Side-chain swaps in a nanobody against a plasmid stabilization protein

A glycine sat within a helix of the target, a plasmid stabilization protein from Hyphomicrobiales. Having no side chain, it left an opening between larger neighbours, and in the starting design a nanobody tryptophan lay across that spot. All structures and binding outcomes here were computed, and none was measured.

Target sequence: MSKVRFLAFARTNLVDILGHVTEISGSLTTAQGFVARLRRQCHRLARLPGRLGRSRPELQSDLRSFPCESYVIFFRYEAGTVEIVAMLHASRDPGPHLTDHPSSE

Starting nanobody (VHH) sequence: QVQLQESGGGLVQAGGSLRLSCAASGYTFTPDLMGWYRQAPGKEREFVAAITSGGRTWYADSVKGRFTISRDNAKNTVYLQMNSLKPEDTAVYYCAALYYESDILEPYWGQGTQVTVSS

This is the structural model for those sequences.
């Protein structure tokens, strides 16, 4: 069974999304639900067969992207693990964020 | 166990100011998100302000320009500076803390501190 690992930048992204959605909705419960759906999609990337998403080698080697709601999940497959690299709003240019944030844990 | 201790509430006249504080203890990690919520009698708890450990902030529209959230990461303490207070700000103010290492979907809550703004 594949595991999901959220890298440091992705964890910061989740906290920022929680704060942002809380602000715009006025509801922590709504924001928690939204974050739960993003995390669930991340787990589906690890559980479902095959290599999901679109290859993004122009950003990082072995990087893939998968749209979820108004965000894009950036991730890679590592032996038995899916590494979640970032979660950025679909309107943002990922280049400056991902070419400057190497995976390190 | 995580404990949140609020302080700084009280009675103040409209137009006045108060500063709320909330210290988190009992966990080795710095809270990833700290915030303030408030609840008036008969109403649901509503969002007031939040701040990340990195200093990013969010505010409810009703308090923008009047309230300022800040934090001291070394003390795991969040502050809410409340200026130009209105009777509508009367509520119990609750501190919340969220830790990624625990579960960001399950916040820890303080006991609340009463803020009463008289006209």
């Amino acid at each position: 069974m594949s595991k999901v690992r959220f890298l440091a930048f992705a964890r910061t992204n989740l906290v920022d999304i929680l704060g942002h959605v809380t602000e715009i909705s006025g509801s922590l419960t709504t924001a928690q639900g939204f974050v739960a759906r993003l995390r669930r999609q991340c787990h589906r990337l690890a559980r479902l067969p095959g290599r999901l998403g679109r290859s993004r080698p122009e950003l990082q080697s072995d990087l893939r992207s998968f749209p979820c709601e108004s965000y894009v999940i950036f991730f890679r497959y590592e032996a038995g693990t899916v590494e979640i690299v970032a979660m950025l709003h679909a309107s943002r240019d990922p280049g400056p964020h991902l070419t400057d944030h190497p995976s390190s844990e | 166990q995580v404990q949140l201790q609020e302080s700084g509430g009280g009675l103040v006249q409209a137009g006045g100011s108060l500063r709320l504080s909330c210290a988190a203890s009992g966990y080795t990690f710095t809270p990833d998100l700290m915030g303030w919520y408030r609840q008036a009698p008969g109403k649901e708890r509503e969002f007031v302000a939040a701040i990340t450990s990195g200093g990013r902030t969010w505010y409810a529209d009703s308090v923008k320009g009047r309230f300022t959230i800040s934090r001291d990461n070394a003390k795991n303490t969040v502050y809410l500076q409340m200026n130009s207070l209105k009777p509508e700000d009367t509520a119990v103010y609750y501190c919340a803390a969220l830790y990624y290492e625990s579960d960001i979907l399950e916040p820890y809550w303080g006991q609340g501190t009463q803020v009463t703004v008289s006209s």

Numbering runs sequentially along each chain and follows no antibody scheme. Every swap was made in the nanobody. Each mutant was built on and compared with the reference, meaning the best design so far, which at first was the starting design.

1. With W58->K, predicted binding deteriorated sharply relative to the reference. W58, in CDR2, was the tryptophan covering the target's G19, and it also touched the surrounding D16, H20 and E23. With lysine there, the nanobody could not be placed reliably on the target. A positive charge might seem suited to the two acidic neighbours, but a thin, flexible chain probably could not replace a broad ring lying against the helix.

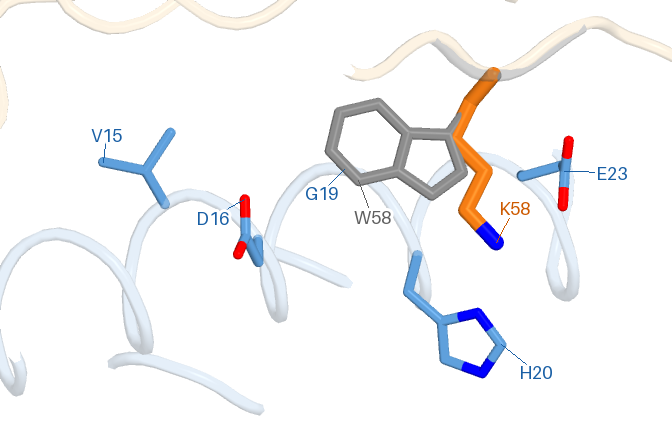
W58->K is laid onto the earlier pose, with the old side chain in gray, the new one in orange and target residues V15, D16, G19, H20 and E23 in blue. Dashes in these pictures mark polar contacts in a single prediction; some don't hold up in repeat predictions, and the text doesn't count them.

2. The modelled interface for Y59->R was likely worse than that of the reference. The backbone of Y59, in CDR2, had made a hydrogen bond to the target's E23, which arginine only grazed. CDR3 also adjusted, with Y100 trading target F6 for V15 and L105 trading target Q32 for R39. The cost may therefore have been spread over several places.

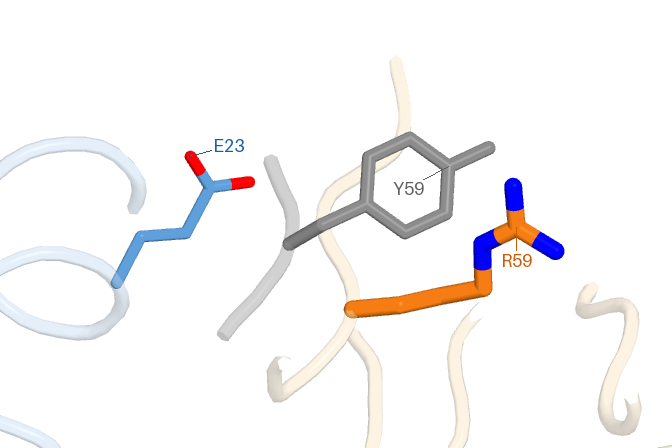
Y59->R is shown beside target residue E23.

3. The call for L105->Y was that predicted binding went down. L105, in CDR3, had rested against the target's Q32, V35 and A36, with a hydrogen bond from its backbone to Q32. The mutant took a different pose, in which tyrosine met target R39, R40 and H43 and bonded to R39 through its backbone. The ring may have been too bulky for the space that leucine occupied.

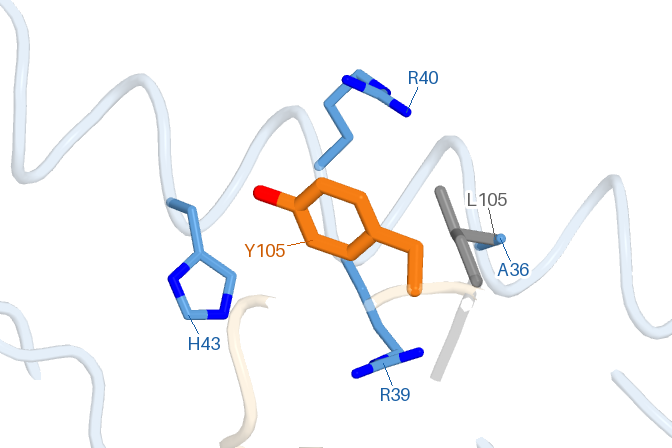
L105->Y is shown with target A36, R39, R40 and H43, the old binder laid onto the new pose.

4. In summary, L105->H was a large predicted setback. Histidine also left the patch around target Q32, settling against R40 and H43 with a backbone hydrogen bond to R39. As the pose shifted, the nanobody gained polar contacts, including a salt bridge from its D32 to target R11, but its L33, F47 and W58 lost touch with target V15, E23 and H20, respectively. The new bonds apparently did not repay the lost packing.

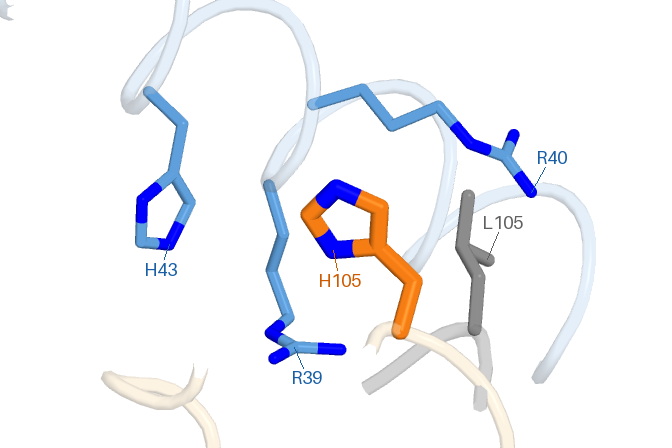
L105->H is shown with target R39, R40 and H43, the old binder laid onto the new pose.

5. For Y100->R, computed binding fell far below that of the reference. Y100, in CDR3, had nestled against the target's F6, R11 and L14, and the arginine mutant had no dependable pose. That patch offered a ring, a leucine and the hydrocarbon stem of an arginine, all good partners for an aromatic side chain. The swap probably gave up this fit while bringing two positive charges together.

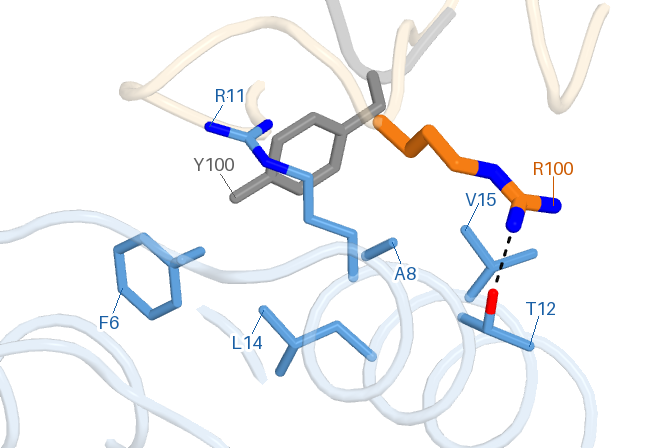
Y100->R is shown among target F6, A8, R11, T12, L14 and V15.

6. The interface for L33->I together with W58->L was predicted to be far worse than that of the reference. L33, in CDR1, had touched the target's V15 and L18, whereas isoleucine held no consistent contact. The nanobody sat differently, and its L58 reached only target L18, leaving the surface around G19. Losing the tryptophan was a plausible cause, given the first mutant, but the effects of the two swaps could not be separated.

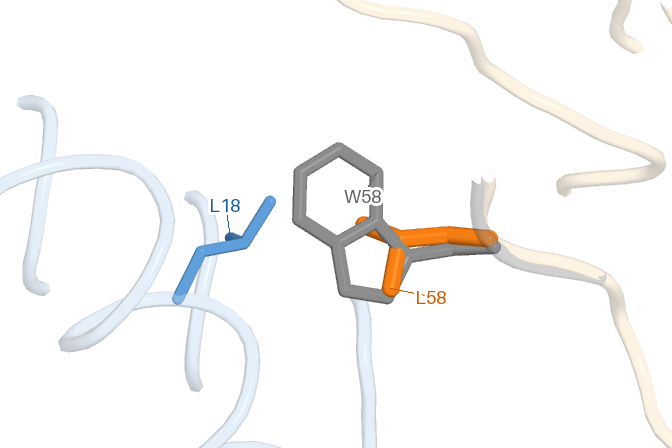
W58->L is shown with target L18, the old binder laid onto the new pose.

7. For Y100->D, the call was a steep drop in predicted binding. Where tyrosine had covered the target's F6, R11 and L14, aspartate yielded no trustworthy arrangement of the complex. A charge opposite to that of R11 was evidently not enough. Aspartate is short and costly to remove from water, which probably made it a poor match for this largely nonpolar patch.

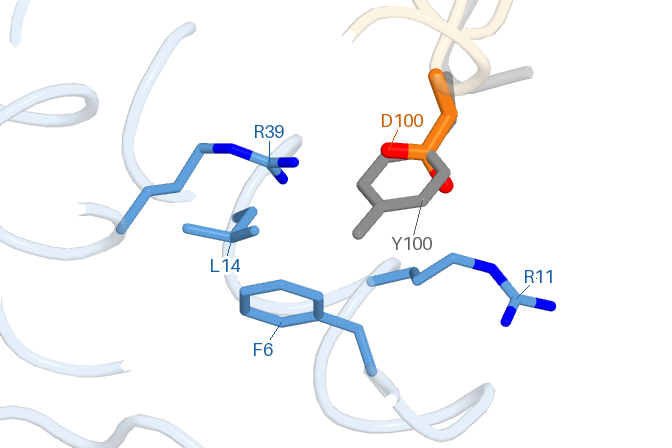
Y100->D is shown with target F6, R11, L14 and R39.

8. W58->H amounted to a large setback in the predictions. The tryptophan's packing across target D16, G19, H20 and E23 gave way to an uncertain pose. Histidine kept a flat ring, but a smaller and more polar one. This suggested that the site needed the size and hydrophobic face of the indole as well as its flatness.

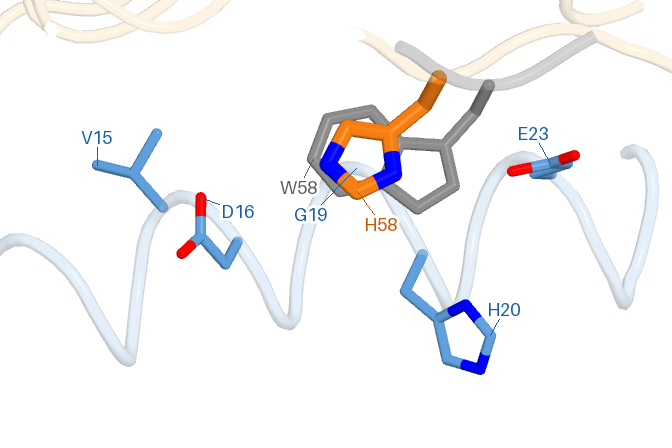
W58->H is shown against target V15, D16, G19, H20 and E23.

9. With Y100->W, predicted binding improved on the reference. Tryptophan touched the same target residues as tyrosine had, namely F6, R11 and L14, so no new partner explained the gain. Its larger ring system may simply have covered them more fully. The swap was carried forward, and this mutant became the reference.

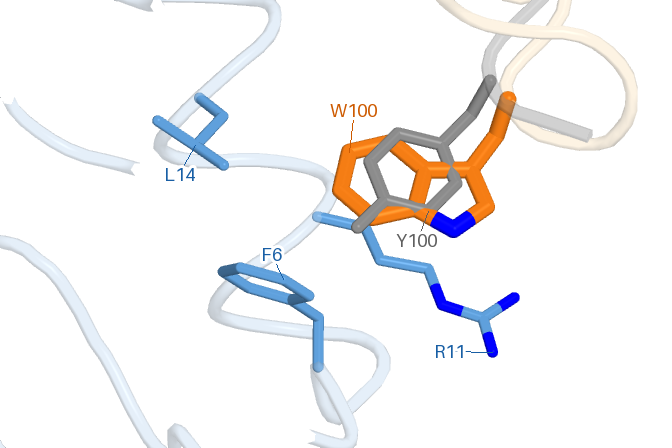
Y100->W is shown with target F6, R11 and L14.

10. The modelled interface for D103->G was likely about equal to that of the reference. D103, in CDR3, had formed a salt bridge with the target's R39, and glycine made no lasting contact. Salt bridges at a protein surface often contribute little because water competes for both charges, which may have been the case here. The reference kept D103.

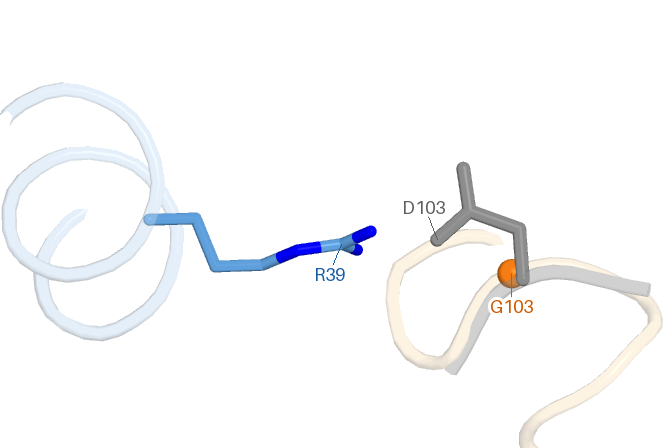
D103->G is shown beside target R39.

11. The call on T52->H was that computed binding went down. T52, in CDR2, had only brushed the target's V15 and D16. Histidine made firmer contact with V15, but the nanobody's W58 lost its contact with target H20. The larger side chain may have gained its own packing at the price of disturbing the tryptophan.

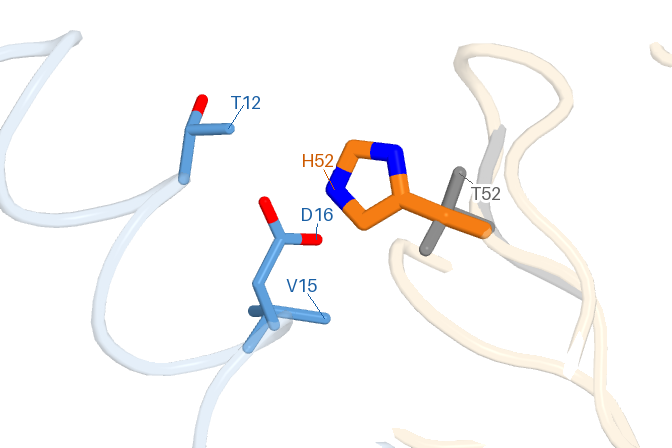
T52->H is shown with target T12, V15 and D16.

12. Overall, W100->M was a major predicted setback. Methionine kept target R11 and L14, lost F6, reached V15 and V35, and bonded through its backbone to R39. Elsewhere, the nanobody's D32 and T52 gained contact with target V15 and its E101 with target R11, while its Y59 lost the bond to target E23. These changes did not readily explain so large a drop, though a flexible chain may have supported the loop less well than a rigid ring.

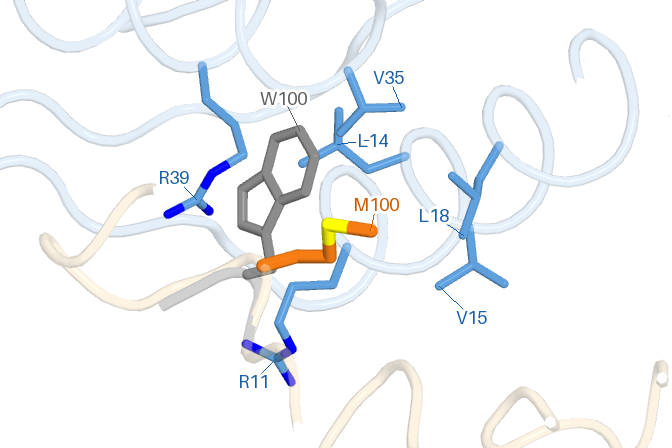
W100->M is shown with target R11, L14, V15, L18, V35 and R39, the old binder laid onto the new pose.

13. For S102->G, modelled binding improved relative to the reference. S102, in CDR3, had no stable partner on the target, whereas the glycine backbone made a hydrogen bond to R11. The nanobody's W100 traded target F6 for V15, and its L105 also reached V15. Glycine allows backbone angles that other residues resist, which probably let the loop settle against the helix. This mutant, carrying W100 and G102, became the reference.

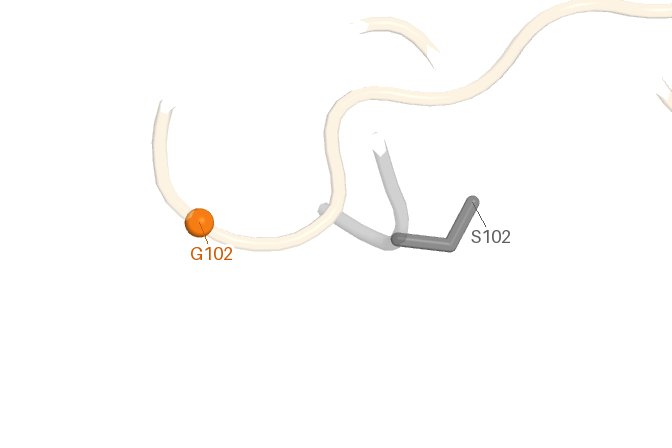
S102->G is shown with the old binder laid onto the new pose and no target residue near enough to be drawn.

14. The interface for L98->Y was expected to be far worse than that of the reference. L98, in CDR3, had leaned on the target's L28, while tyrosine met L18 instead. The nanobody's framework residue F47 also lost a backbone-to-backbone hydrogen bond with G26, in a target loop. The bulky ring may have acted as a wedge, holding the framework away from the target.

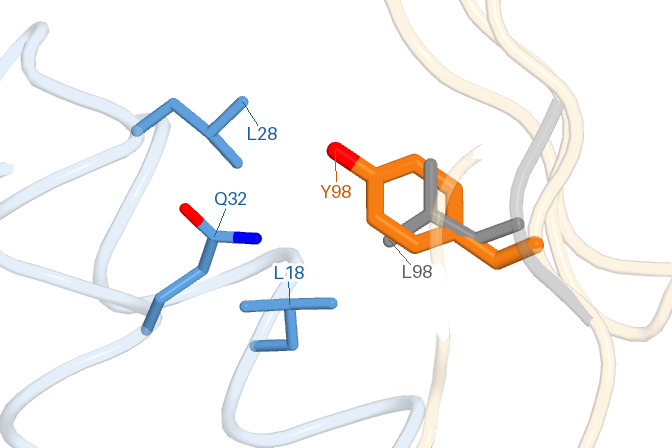
L98->Y is shown with target L18, L28 and Q32.

15. The call for Y59->N with G102->P was that predicted binding stayed roughly flat. N59 preserved the backbone hydrogen bond to target E23, while P102, lacking an amide hydrogen, lost the one to R11. Packing was reshuffled: the nanobody's L33, W100 and I104 gained target L18, F6 and V15, respectively, and its L98, W100 and D103 lost L28, V15 and F6. Gains and losses may have cancelled, and neither swap was kept.

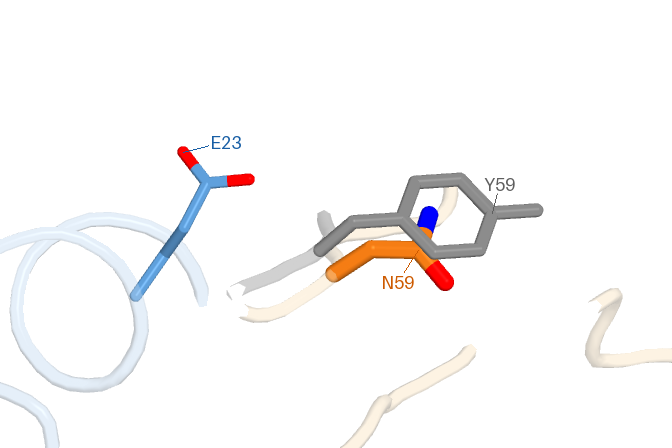
Y59->N is shown beside target E23.

16. Taken together, R56->H and W58->K were a severe predicted setback. R56, in CDR2, had lain against the target's D16 and formed a salt bridge with it, next to where W58 covered G19. The double mutant found no convincing pose. Because W58->K alone had done the same to the starting design, this result said little about histidine at position 56.

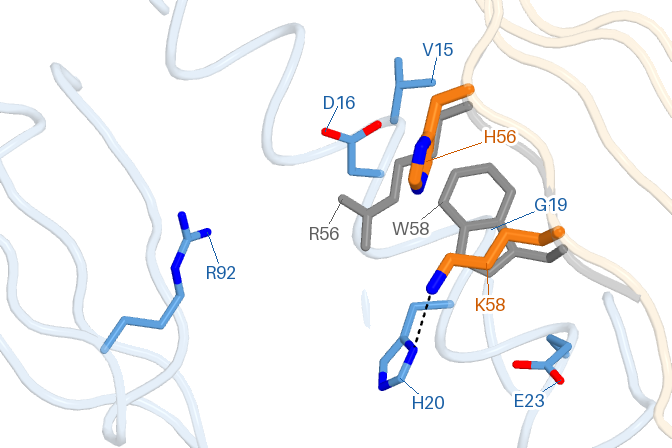
R56->H and W58->K are shown with target V15, D16, G19, H20, E23 and R92.

17. With W100->D, computed binding deteriorated greatly relative to the reference. W100 had been resting on the target's R11, L14 and V15, and with aspartate the complex could not be modelled with confidence. This echoed Y100->D, suggesting that glycine at position 102 had not relieved the need for a large ring here.

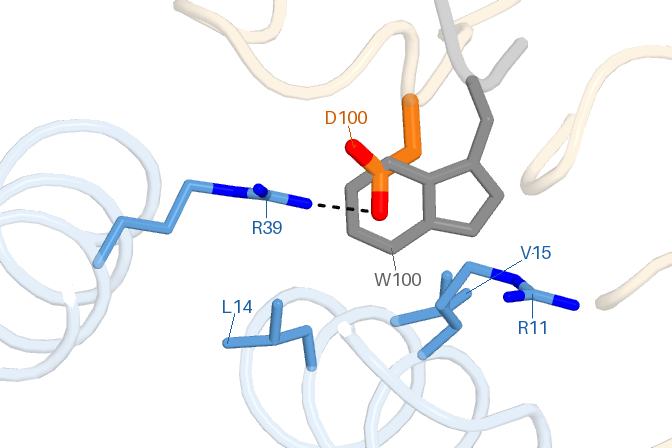
W100->D is shown with target R11, L14, V15 and R39.

18. The modelled interface for L98->V with W100->Y was likely better than that of the reference. V98 touched target L18 in place of L28. Y100 kept target R11 and V15, gave up L14 and made a hydrogen bond to the backbone of R11. The nanobody's L105 picked up target L14, its D32 gained V15, its L33 moved from V15 to L18, and its Y59 lost the bond to E23. The smaller pair may have let CDR3 fit more closely, although neither swap could be credited alone. Both were kept.

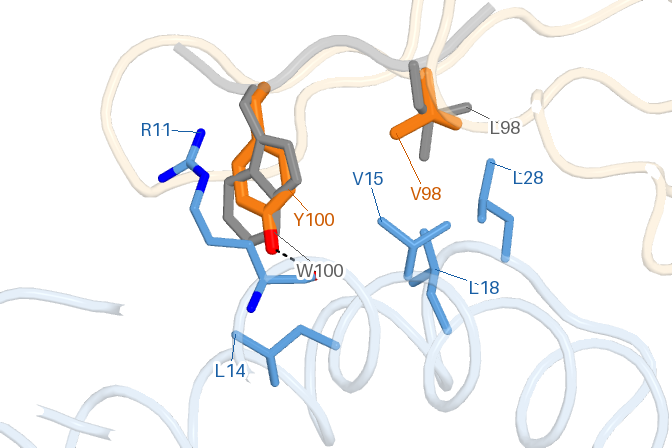
L98->V and W100->Y are shown with target R11, L14, V15, L18 and L28.

That last mutant was the best design overall, with a confidently modelled interface and far better predicted binding than the start. Since position 100 had returned to tyrosine, it differed from the starting design only by L98->V and S102->G.

Final nanobody sequence: QVQLQESGGGLVQAGGSLRLSCAASGYTFTPDLMGWYRQAPGKEREFVAAITSGGRTWYADSVKGRFTISRDNAKNTVYLQMNSLKPEDTAVYYCAAVYYEGDILEPYWGQGTQVTVSS

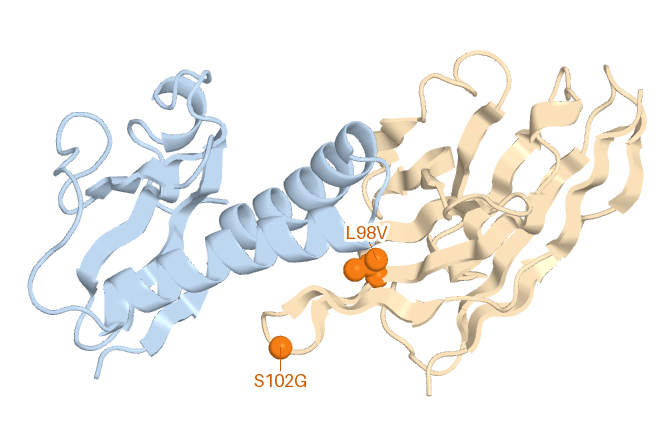
The whole final complex is shown with the target in pale blue, the nanobody in pale orange and the side chains that differ from the start as orange spheres.

For this target, the predictions favored a binder with two aromatic anchors. One was tryptophan at position 58, lying over the target's G19, and every mutant that replaced it fared far worse. The other was a large ring at position 100, against the target's R11 and its nonpolar neighbours. Tryptophan did better there in the starting loop, while tyrosine served in the best design alongside V98 and G102.

Around those anchors, the predictions favored a compact aliphatic side chain at position 98, glycine at 102 and leucine at 105, which ended up against target L14, V15 and L18. The final model also placed the nanobody's Y37, F47 and W109 over the patch formed by target T22, G26 and L28, and paired its R56 with target D16, although none of these was swapped on its own.

The predictions disfavored smaller side chains at binder position 58, charged residues or methionine at 100, rings at 98 or 105, histidine at 52 and arginine at 59. New contacts and complementary charges were poor guides on their own, and the favored designs were those that kept both aromatic anchors seated on the target.